Interviewer: The target is an RNA-binding protein from Halomonadaceae: MIAEAFGDTPELIDECARLVNAGIKRASCGLKVSYLAANERLPTVGQLTVVLDSLEAPVCIVALTSVTTCRFDEVTPAFAALEGEGDGTYAWWHREHVRFFQHEAAGLGVEFTDASELVLERFEKVFP

The starting binder is an antibody Fv, numbered sequentially along each chain: VH: QITLKESGPTLVKPTQTLTLTCTFSGFFEVRINLPYSWIRQPPGKALEWLASINNYDDKYYNPSLKSRLTVTKDTSKNQVVLTMTNMDPVDTATYYCAREGLSRGYYWGQGTLVTVSS VL: DIQMTQSPSSLSTSVGDRVTITCRASQDIYTVLAWYQQKPGKAPKLLIYDASRLGSGVASRFSGSGSGTDFTFTISSLQPEDVATYFCQQLEYYPYTFGQGTKLEIK

Predicted complex (target, then binder):
């Protein structure tokens, strides 16, 4: 079983884990280049994932219901709302994800742009 | 629960190359980049970070020791290996393997004392 | 390289006393600072992460505060089992660096 955390700081990781456990956060996205850099396959529908908090404690289990790819500039307000972060608006989602992905891309030595490819995941909590 | 265990020689002669292995177990596969690190502590002295290696095989070294250090990772064996060349008695220390957690803090192995003497 | 200046280098105080240890970073490290406890012959144990967050299973008498360059670690009421050396570590920039340590003893 794979484990995952959502976010790049302990505070964000704990908040996202809380939102997933509450059924509020039902989607996430990541840079496709990050999967390539880690020599990882993209996740598959039906995959079970343990969601971790910042202390690496299991919070809940989710099952992937959708895996797609698109450019950063192609993410819809509907998908941003499914991520359930902040106030749920596209404007908030966009601002936070520019910050997040710029930081991740810098760590990989690549440029983040509006054309950067994302892996979009939708999921549902299955345990507890 | 991640467990980390250092192994290798406890006595090394001056000028020899030290090779230490860190074996890790008891963990989930995590998609987030969680680097493994080597740290040493001379008896009664401060901790000194030596090297780190992440899931992307990026390697970082203490600049004062960079010419003497090599770190590698073999995920198929759950091992991280440190090589330190041209050992000297001042390199006598307890050597630790550590994993950086999502907390941005270290989970430490028990350490292994390496003595460098004739 | 970021220098971590920790003070005091040693401290002797009584059970029940409040203990304060400080670390100062030579550059802004935001909140990416950890505090460790190390007992003789043992590996360091994580007490505080991200400057102020309590590690797993760590007693509530331990706390941390600060951001930027000035950080404080506090034991609200010293217990006999708290005799140890305490270290800070910055993890914002490579090379990661540690404070020189504070040896804590009971009078």
């Amino acid at each position: 079983m794979i484990a995952e955390a959502f976010g790049d700081t302990p505070e964000l990781i704990d908040e996202c884990a809380r939102l997933v456990n509450a059924g509020i956060k039902r989607a996430s996205c990541g840079l496709k280049v990050s999967y390539l850099a880690a020599n990882e396959r993209l996740p598959t529908v039906g995959q079970l994932t343990v969601v971790l908090d910042s202390l690496e404690a299991p919070v809940c289990i989710v099952a992937l219901t959708s895996v797609t790819t698109c450019r950063f500039d192609e993410v819809t307000p509907a998908f941003a709302a499914l991520e359930g972060e902040g106030d749920g608006t596209y404007a908030w989602w966009h601002r936070e994800h520019v910050r997040f992905f710029q930081h991740e891309a810098a760590g990989l030595g690549v440029e983040f742009t509006d054309a950067s490819e994302l892996v979009l995941e939708r999921f549902e909590k299955v345990f507890p | 629960q991640i467990t980390l265990k250092e192994s290798g020689p406890t006595l090394v002669k001056p000028t020899q190359t030290l090779t230490l292995t860190c074996t890790f177990s008891g963990f989930f596969e995590v998609r987030i980049n969680l680097p493994y690190s080597w740290i040493r502590q001379p008896p009664g002295k401060a901790l000194e970070w030596l090297a780190s290696i992440n899931n992307y095989d990026d390697k970082y070294y203490n600049p004062s020791l960079k010419s003497r250090l090599t770190v590698t990772k073999d995920t198929s064996k759950n091992q991280v290996v440190l090589t330190m060349t041209n050992m000297d008695p001042v390199d006598t220390a307890t050597y630790y393997c550590a994993r950086e957690g999502l907390s941005r803090g270290y989970y430490w192995g028990q350490g292994t004392l390496v003595t460098v003497s004739s | 390289d970021i220098q971590m200046t920790q003070s005091p280098s040693s401290l002797s105080t009584s059970v029940g006393d409040r203990v304060t240890i400080t670390c100062r970073a030579s550059q802004d490290i935001y909140t990416v600072l950890a505090w460790y406890q190390q007992k003789p012959g043992k590996a360091p144990k994580l007490l505080i992460y991200d400057a102020s967050r309590l590690g797993s299973g760590v007693a509530s008498r331990f706390s941390g505060s600060g951001s930027g360059t000035d950080f404080t670690f506090t034991i609200s009421s010293l217990q006999p089992e708290d005799v140890a050396t305490y270290f800070c570590q910055q993890l914002e920039y490579y090379p990661y660096t540690f404070g020189q340590g504070t040896k804590l003893e009971i009078k």

How does it sit?

Designer: The structures and binding changes here are a model's predictions, not observations. Heavy-chain CDR-H1 pairs its backbone with the target strand at A3, CDR-H2 rests against helical residues A37, A38 and L108, and CDR-H3 reaches the loop around S54 and E56. The light chain covers target P10 and L55.

Interviewer: Light-chain framework residue Y49 lies against target P10 and L55 and hydrogen-bonds to S54. Is the Y49D mutant a poorer or better binder than the start, our reference?

Designer: A far poorer one, as predicted. It has no reliable pose to inspect, but a short, charged aspartate probably cannot replace the ring's nonpolar packing.

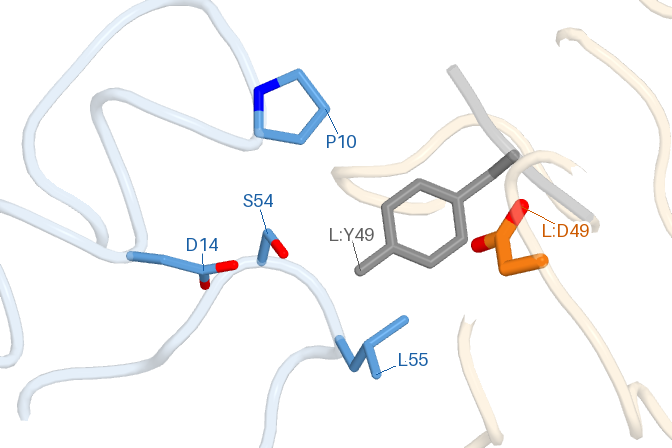
Light-chain Y49D, with the old side chain gray, the new one orange, and target P10, D14, S54 and L55 blue. Each close-up shows one of several predicted models, with close polar atoms joined by dashes; the discussion ignores those that don't recur across predictions.

Interviewer: In CDR-H1, heavy-chain V30 grazes target A3 and L52. Its neighbor R31 forms salt bridges with target E4 and E121, hydrogen-bonds to Y35, and leans on Y35 and E40. Are V30L and R31H together enhancing, neutral or detrimental?

Designer: Severely detrimental to predicted affinity, and the pose is uncertain. Histidine is shorter and mostly uncharged, so losing the salt bridges is a plausible cause, though the two substitutions cannot be separated.

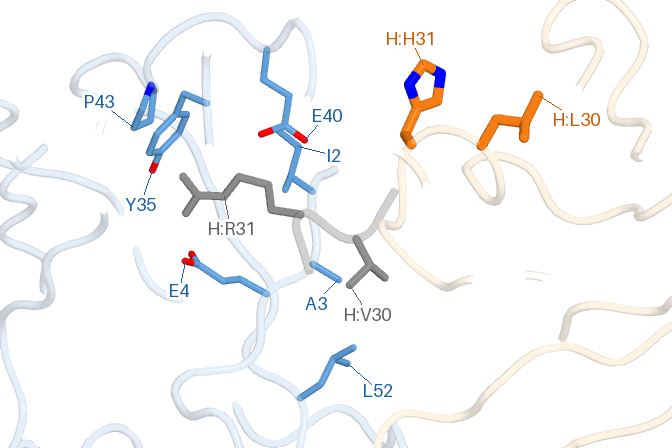
Heavy-chain V30L and R31H overlaid on the reference pose, near target A3, E4, Y35, E40 and L52.

Interviewer: Take that lightly touching heavy-chain V30 alone. With V30I, is binding increased, decreased or unchanged?

Designer: Essentially unchanged in the model, so the reference stays. I30 settles against target L52. Heavy-chain F28 gains contact with target V50, heavy-chain E29 a backbone hydrogen bond with M1, and light-chain S56 contact with L55, yet these bring no clear benefit.

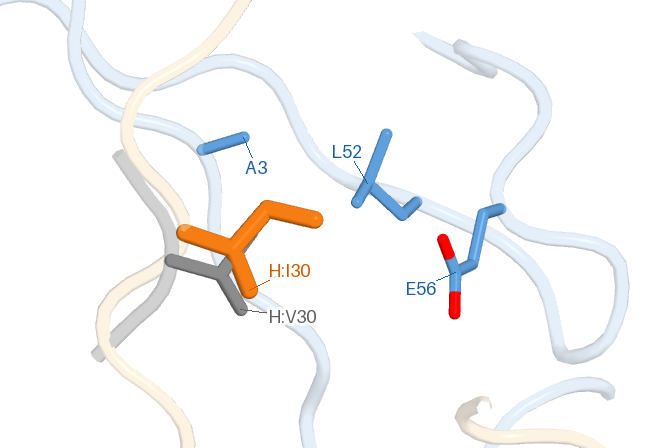
Heavy-chain V30I with target A3, L52 and E56.

Interviewer: Heavy-chain Y56 in CDR-H2 covers target A37, A38 and L108. Would Y56N bind any differently?

Designer: Yes, more weakly, by prediction. Asparagine only brushes A37 and L108, and seems too small and polar for this nonpolar patch.

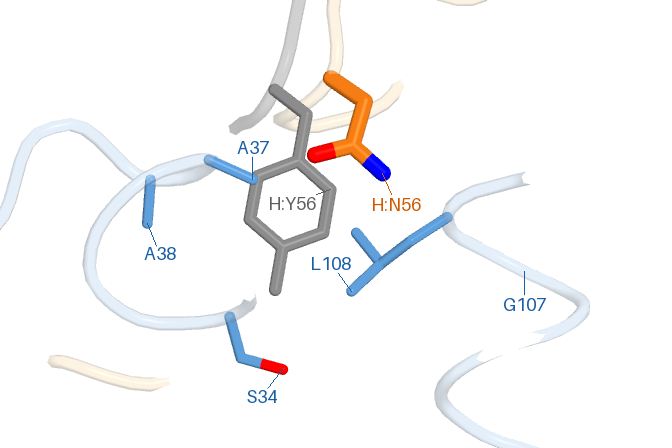
Heavy-chain Y56N with target A37, A38 and L108.

Interviewer: Heavy-chain L102 in CDR-H3 nestles among target A5, I13, L52, S54 and E56, with a backbone hydrogen bond to E56. Tell me what L102K does to affinity.

Designer: It sharply lowers predicted affinity, leaving no dependable pose. Putting a charge into that largely nonpolar site is probably costly.

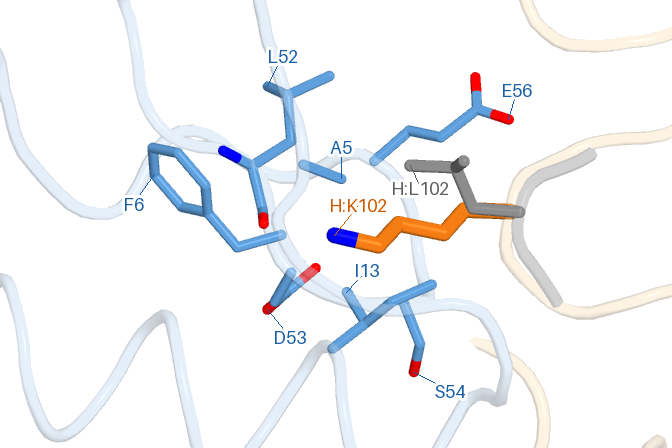
Heavy-chain L102K overlaid on the reference pose, near target A5, I13, L52, S54 and E56.

Interviewer: Light-chain D50 in CDR-L2 rests on target P10. A colleague thinks D50N binds more poorly than the reference. Do the predictions agree?

Designer: Yes, they do. N50 keeps P10 and adds a hydrogen bond to target E11, while heavy-chain R31 loses its salt bridge to E121. The local contacts do not explain the decline.

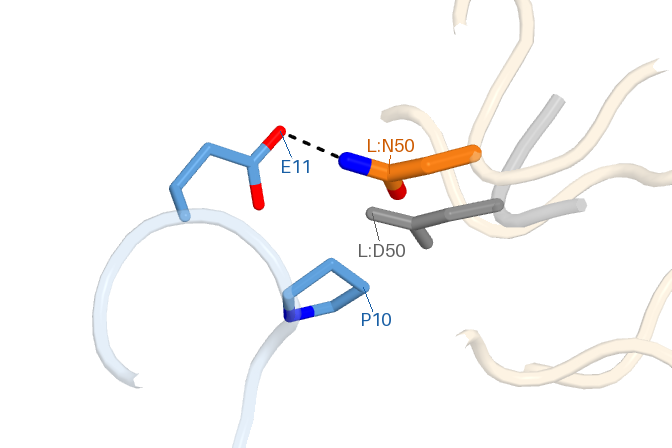
Light-chain D50N with target P10 and E11.

Interviewer: Heavy-chain I32 in CDR-H1 sits against target A5. Is the I32N mutant a poorer or better binder?

Designer: It is predicted to be far better, and becomes the reference. N32 keeps the contact and hydrogen-bonds to the backbone of A5. Heavy-chain F28 gains target M1 and V50, and heavy-chain E29 pairs with the M1 backbone. The amide probably satisfies a backbone group that isoleucine cannot, helping seat the loop along the strand.

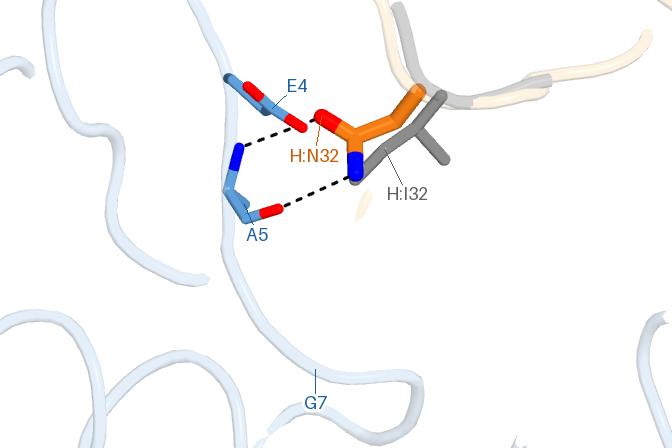
Heavy-chain I32N with target E4, A5 and G7.

Interviewer: Heavy-chain R31 now touches target I2, contacts and hydrogen-bonds to Y35, pairs backbones with A3 and forms a salt bridge with E4. Classify R31I: enhancing, neutral or detrimental?

Designer: Strongly detrimental to computed binding, with no trustworthy pose. This single substitution suggests that arginine's reach and charge matter, consistent with the earlier mutant containing histidine.

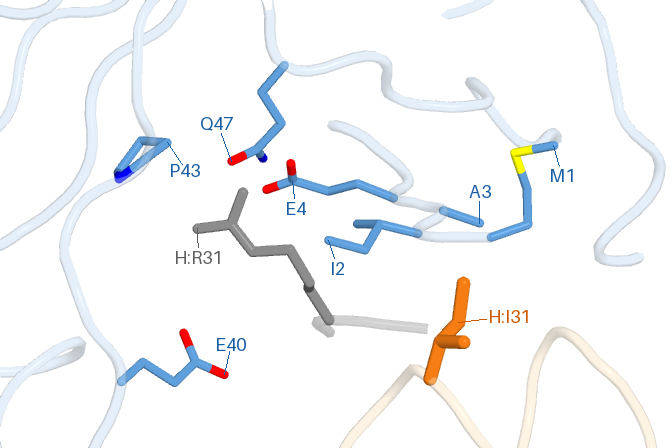
Heavy-chain R31I overlaid on the reference pose, near target I2, A3, E4 and E40.

Interviewer: Light-chain L54 in CDR-L2 hardly reaches target L55. Is binding increased, decreased or unchanged with L54Y?

Designer: Predicted binding is about unchanged. Tyrosine stays just as peripheral, which probably explains the tolerance, although light-chain S56 loses contact with target L55.

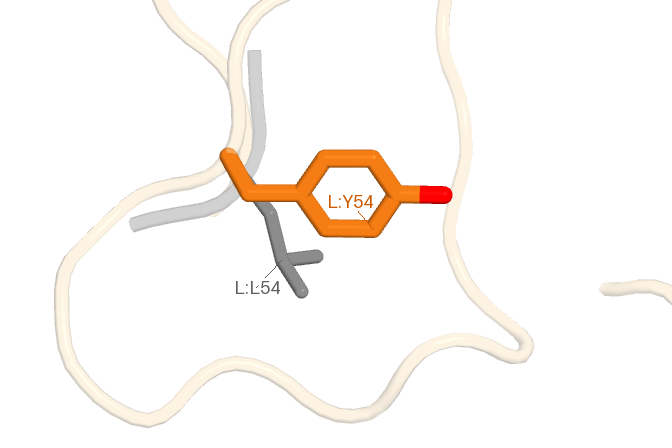
Light-chain L54Y, with no target residue close enough to be drawn.

Interviewer: Heavy-chain F27 in CDR-H1 skims target M1. Would F27M bind any differently?

Designer: No, essentially no differently in the model. Methionine also just skims M1, so neither side chain appears to contribute much here.

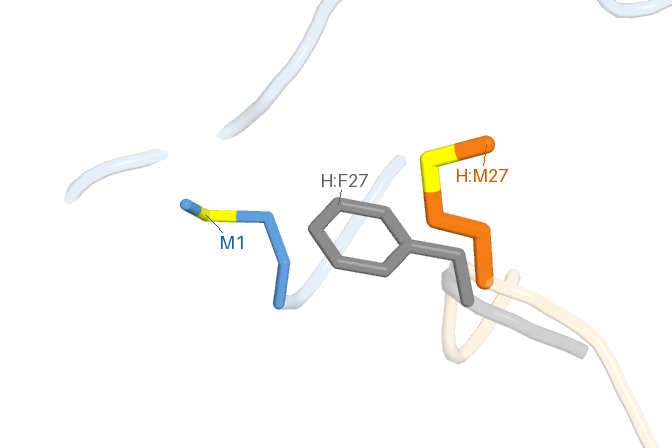
Heavy-chain F27M with target M1.

Interviewer: Heavy-chain Y56 still covers target A37, A38 and L108, while heavy-chain G101 in CDR-H3 scarcely meets target E56. What do Y56F and G101Q together do to affinity?

Designer: They lower predicted affinity. F56 keeps the same partners and Q101 presses against target E56, so those contacts offer no explanation. Light-chain S56 loses target L55, but that also happens in a neutral mutant. Either the missing hydroxyl or the loss of glycine's flexibility could be responsible.

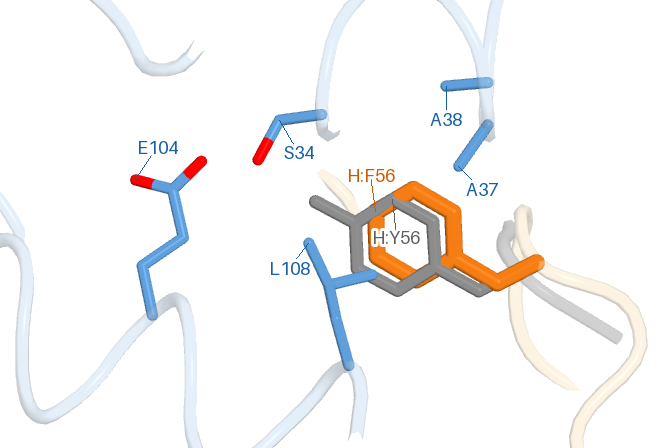
Heavy-chain Y56F with target A37, A38, E104 and L108.

Interviewer: In the present reference, heavy-chain V30 rests on target L52. Is my colleague right to expect poorer binding from V30I here?

Designer: No, it is predicted to bind more strongly, and joins I32N in the reference. I30 reaches both L52 and E56 of the target, and heavy-chain Y107 also gains contact with E56. The same substitution is neutral without I32N, so the extra methyl group may help only once N32 has seated the loop.

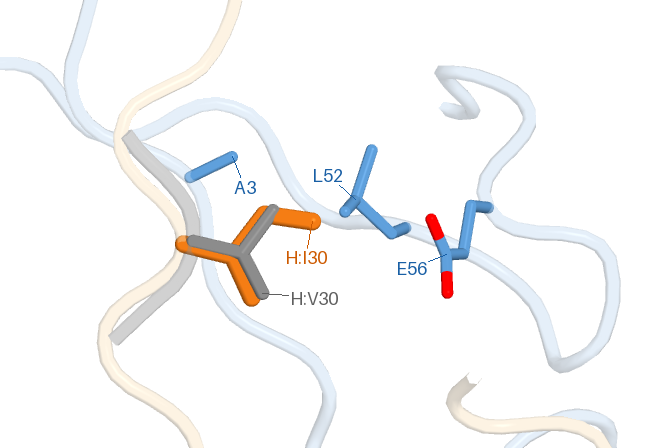
Heavy-chain V30I with target A3, L52 and E56.

Interviewer: Heavy-chain N55 in CDR-H2 grazes target A37 and A38, and heavy-chain E100 in CDR-H3 has no consistent target contact. Is the mutant with N55K and E100K a poorer or better binder?

Designer: Better, by prediction, and both substitutions enter the reference. K55 lies against target A38 and forms a salt bridge with E40. K100 still has no regular partner, while heavy-chain R104 gains target T9 and P10. The salt bridge may help, as may a more positive charge facing an acidic surface, but neither substitution can take the credit alone.

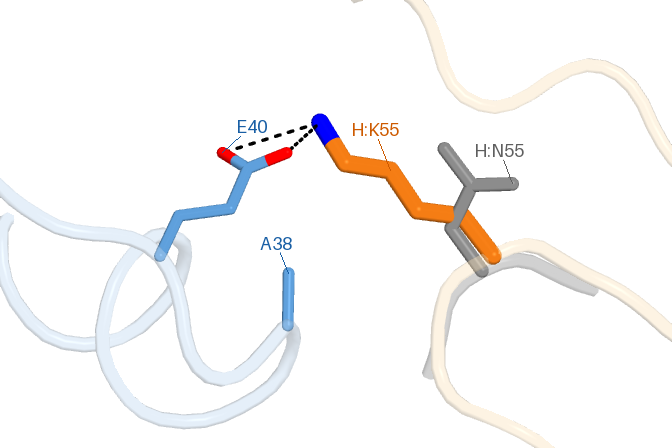
Heavy-chain N55K with target A38 and E40.

Interviewer: Light-chain R53 in CDR-L2 leans on target P10 and forms a salt bridge with D14. Is R53G enhancing, neutral or detrimental?

Designer: Neutral for modelled affinity. Glycine loses both contacts, light-chain Y49 loses its hydrogen bond to target S54, and light-chain S56 lets go of target L55. Perhaps that salt bridge gains little over leaving its charges in water.

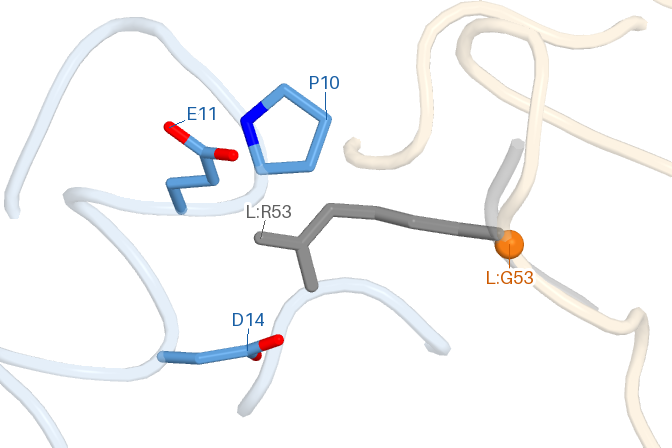
Light-chain R53G with target P10, E11 and D14.

Interviewer: Heavy-chain F28 in CDR-H1 now contacts target M1, A3, V50, L52 and P58. Classify binding with F28W as increased, decreased or unchanged.

Designer: Roughly unchanged, in the prediction. Tryptophan keeps all but L52. This nonpolar patch seems to accept either ring without rewarding extra size, and F28 stays.

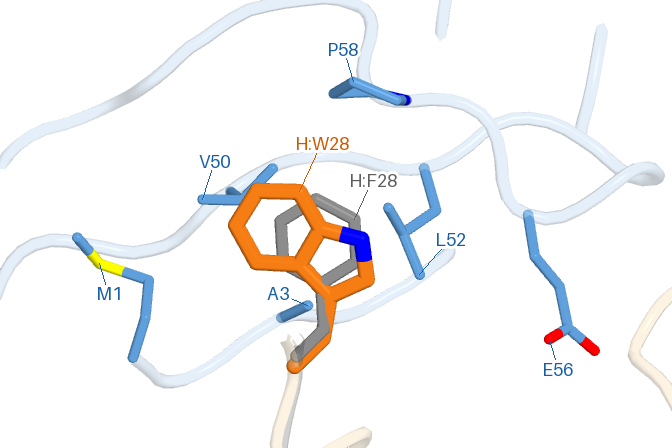
Heavy-chain F28W with target M1, A3, V50, L52 and P58.

Interviewer: Heavy-chain L102 still sits among target A5, I13, L52, S54 and E56. Would L102H bind any differently?

Designer: Yes, it is expected to bind more weakly. Histidine keeps the backbone hydrogen bond to E56 but loses L52. Heavy-chain R31 also loses a salt bridge with target E40, and light-chain S56 its contact with L55. Together with the lysine result, this suggests a preference for a nonpolar side chain.

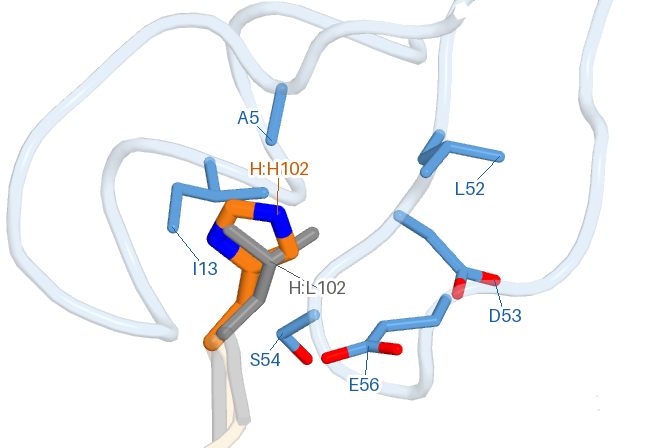
Heavy-chain L102H with target A5, I13, L52, S54 and E56.

Interviewer: Light-chain R53 retains target P10 and D14 in the reference. Tell me what R53N does to affinity.

Designer: It leaves computed affinity about the same. Asparagine only brushes P10, the salt bridge disappears, and light-chain S56 loses target L55. As with glycine, the arginine looks dispensable.

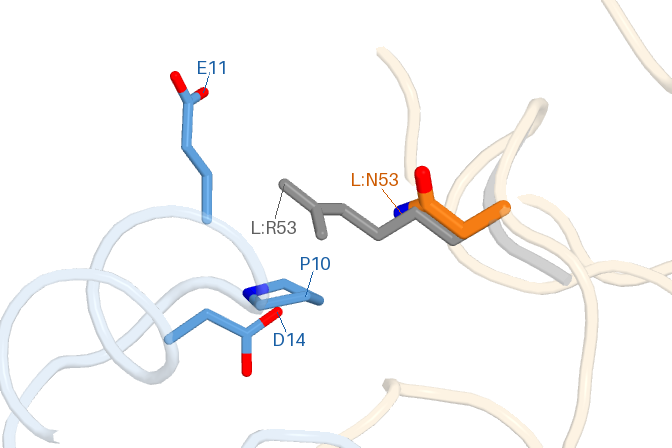
Light-chain R53N with target P10, E11 and D14.

Interviewer: Which design ranks best overall?

Designer: The one carrying heavy-chain V30I, I32N, N55K and E100K. It is predicted to bind far better than the start, with a confidently modelled interface: VH: QITLKESGPTLVKPTQTLTLTCTFSGFFEIRNNLPYSWIRQPPGKALEWLASINKYDDKYYNPSLKSRLTVTKDTSKNQVVLTMTNMDPVDTATYYCARKGLSRGYYWGQGTLVTVSS VL: DIQMTQSPSSLSTSVGDRVTITCRASQDIYTVLAWYQQKPGKAPKLLIYDASRLGSGVASRFSGSGSGTDFTFTISSLQPEDVATYFCQQLEYYPYTFGQGTKLEIK

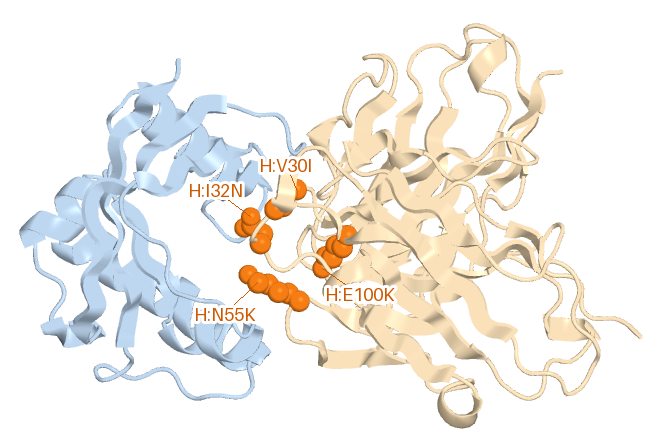
The whole final complex, with the target pale blue, the binder pale orange, and side chains that differ from the start as orange spheres.

Interviewer: What does this target want from a binder?

Designer: The predictions favor a CDR-H1 paired with the target's first strand. On the heavy chain, that means asparagine at 32 to bond with the target backbone at A5, arginine at 31 to reach E4 and E40, and, alongside N32, isoleucine at 30 against L52. Either phenylalanine or tryptophan serves at 28.

They also favor heavy-chain leucine at 102 among target A5, I13 and L52, and tyrosines over nonpolar surfaces at heavy-chain 56 and light-chain 49. The heavy-chain lysines at 55 and 100 are favored as a pair. Heavy-chain 27 and light-chain 53 and 54 tolerate the substitutions tried.

They disfavor charge or polarity at heavy-chain 102, small polar replacements for either tyrosine, and removing heavy-chain R31. For less clear reasons, they also argue against light-chain D50N and the heavy-chain combination of Y56F and G101Q.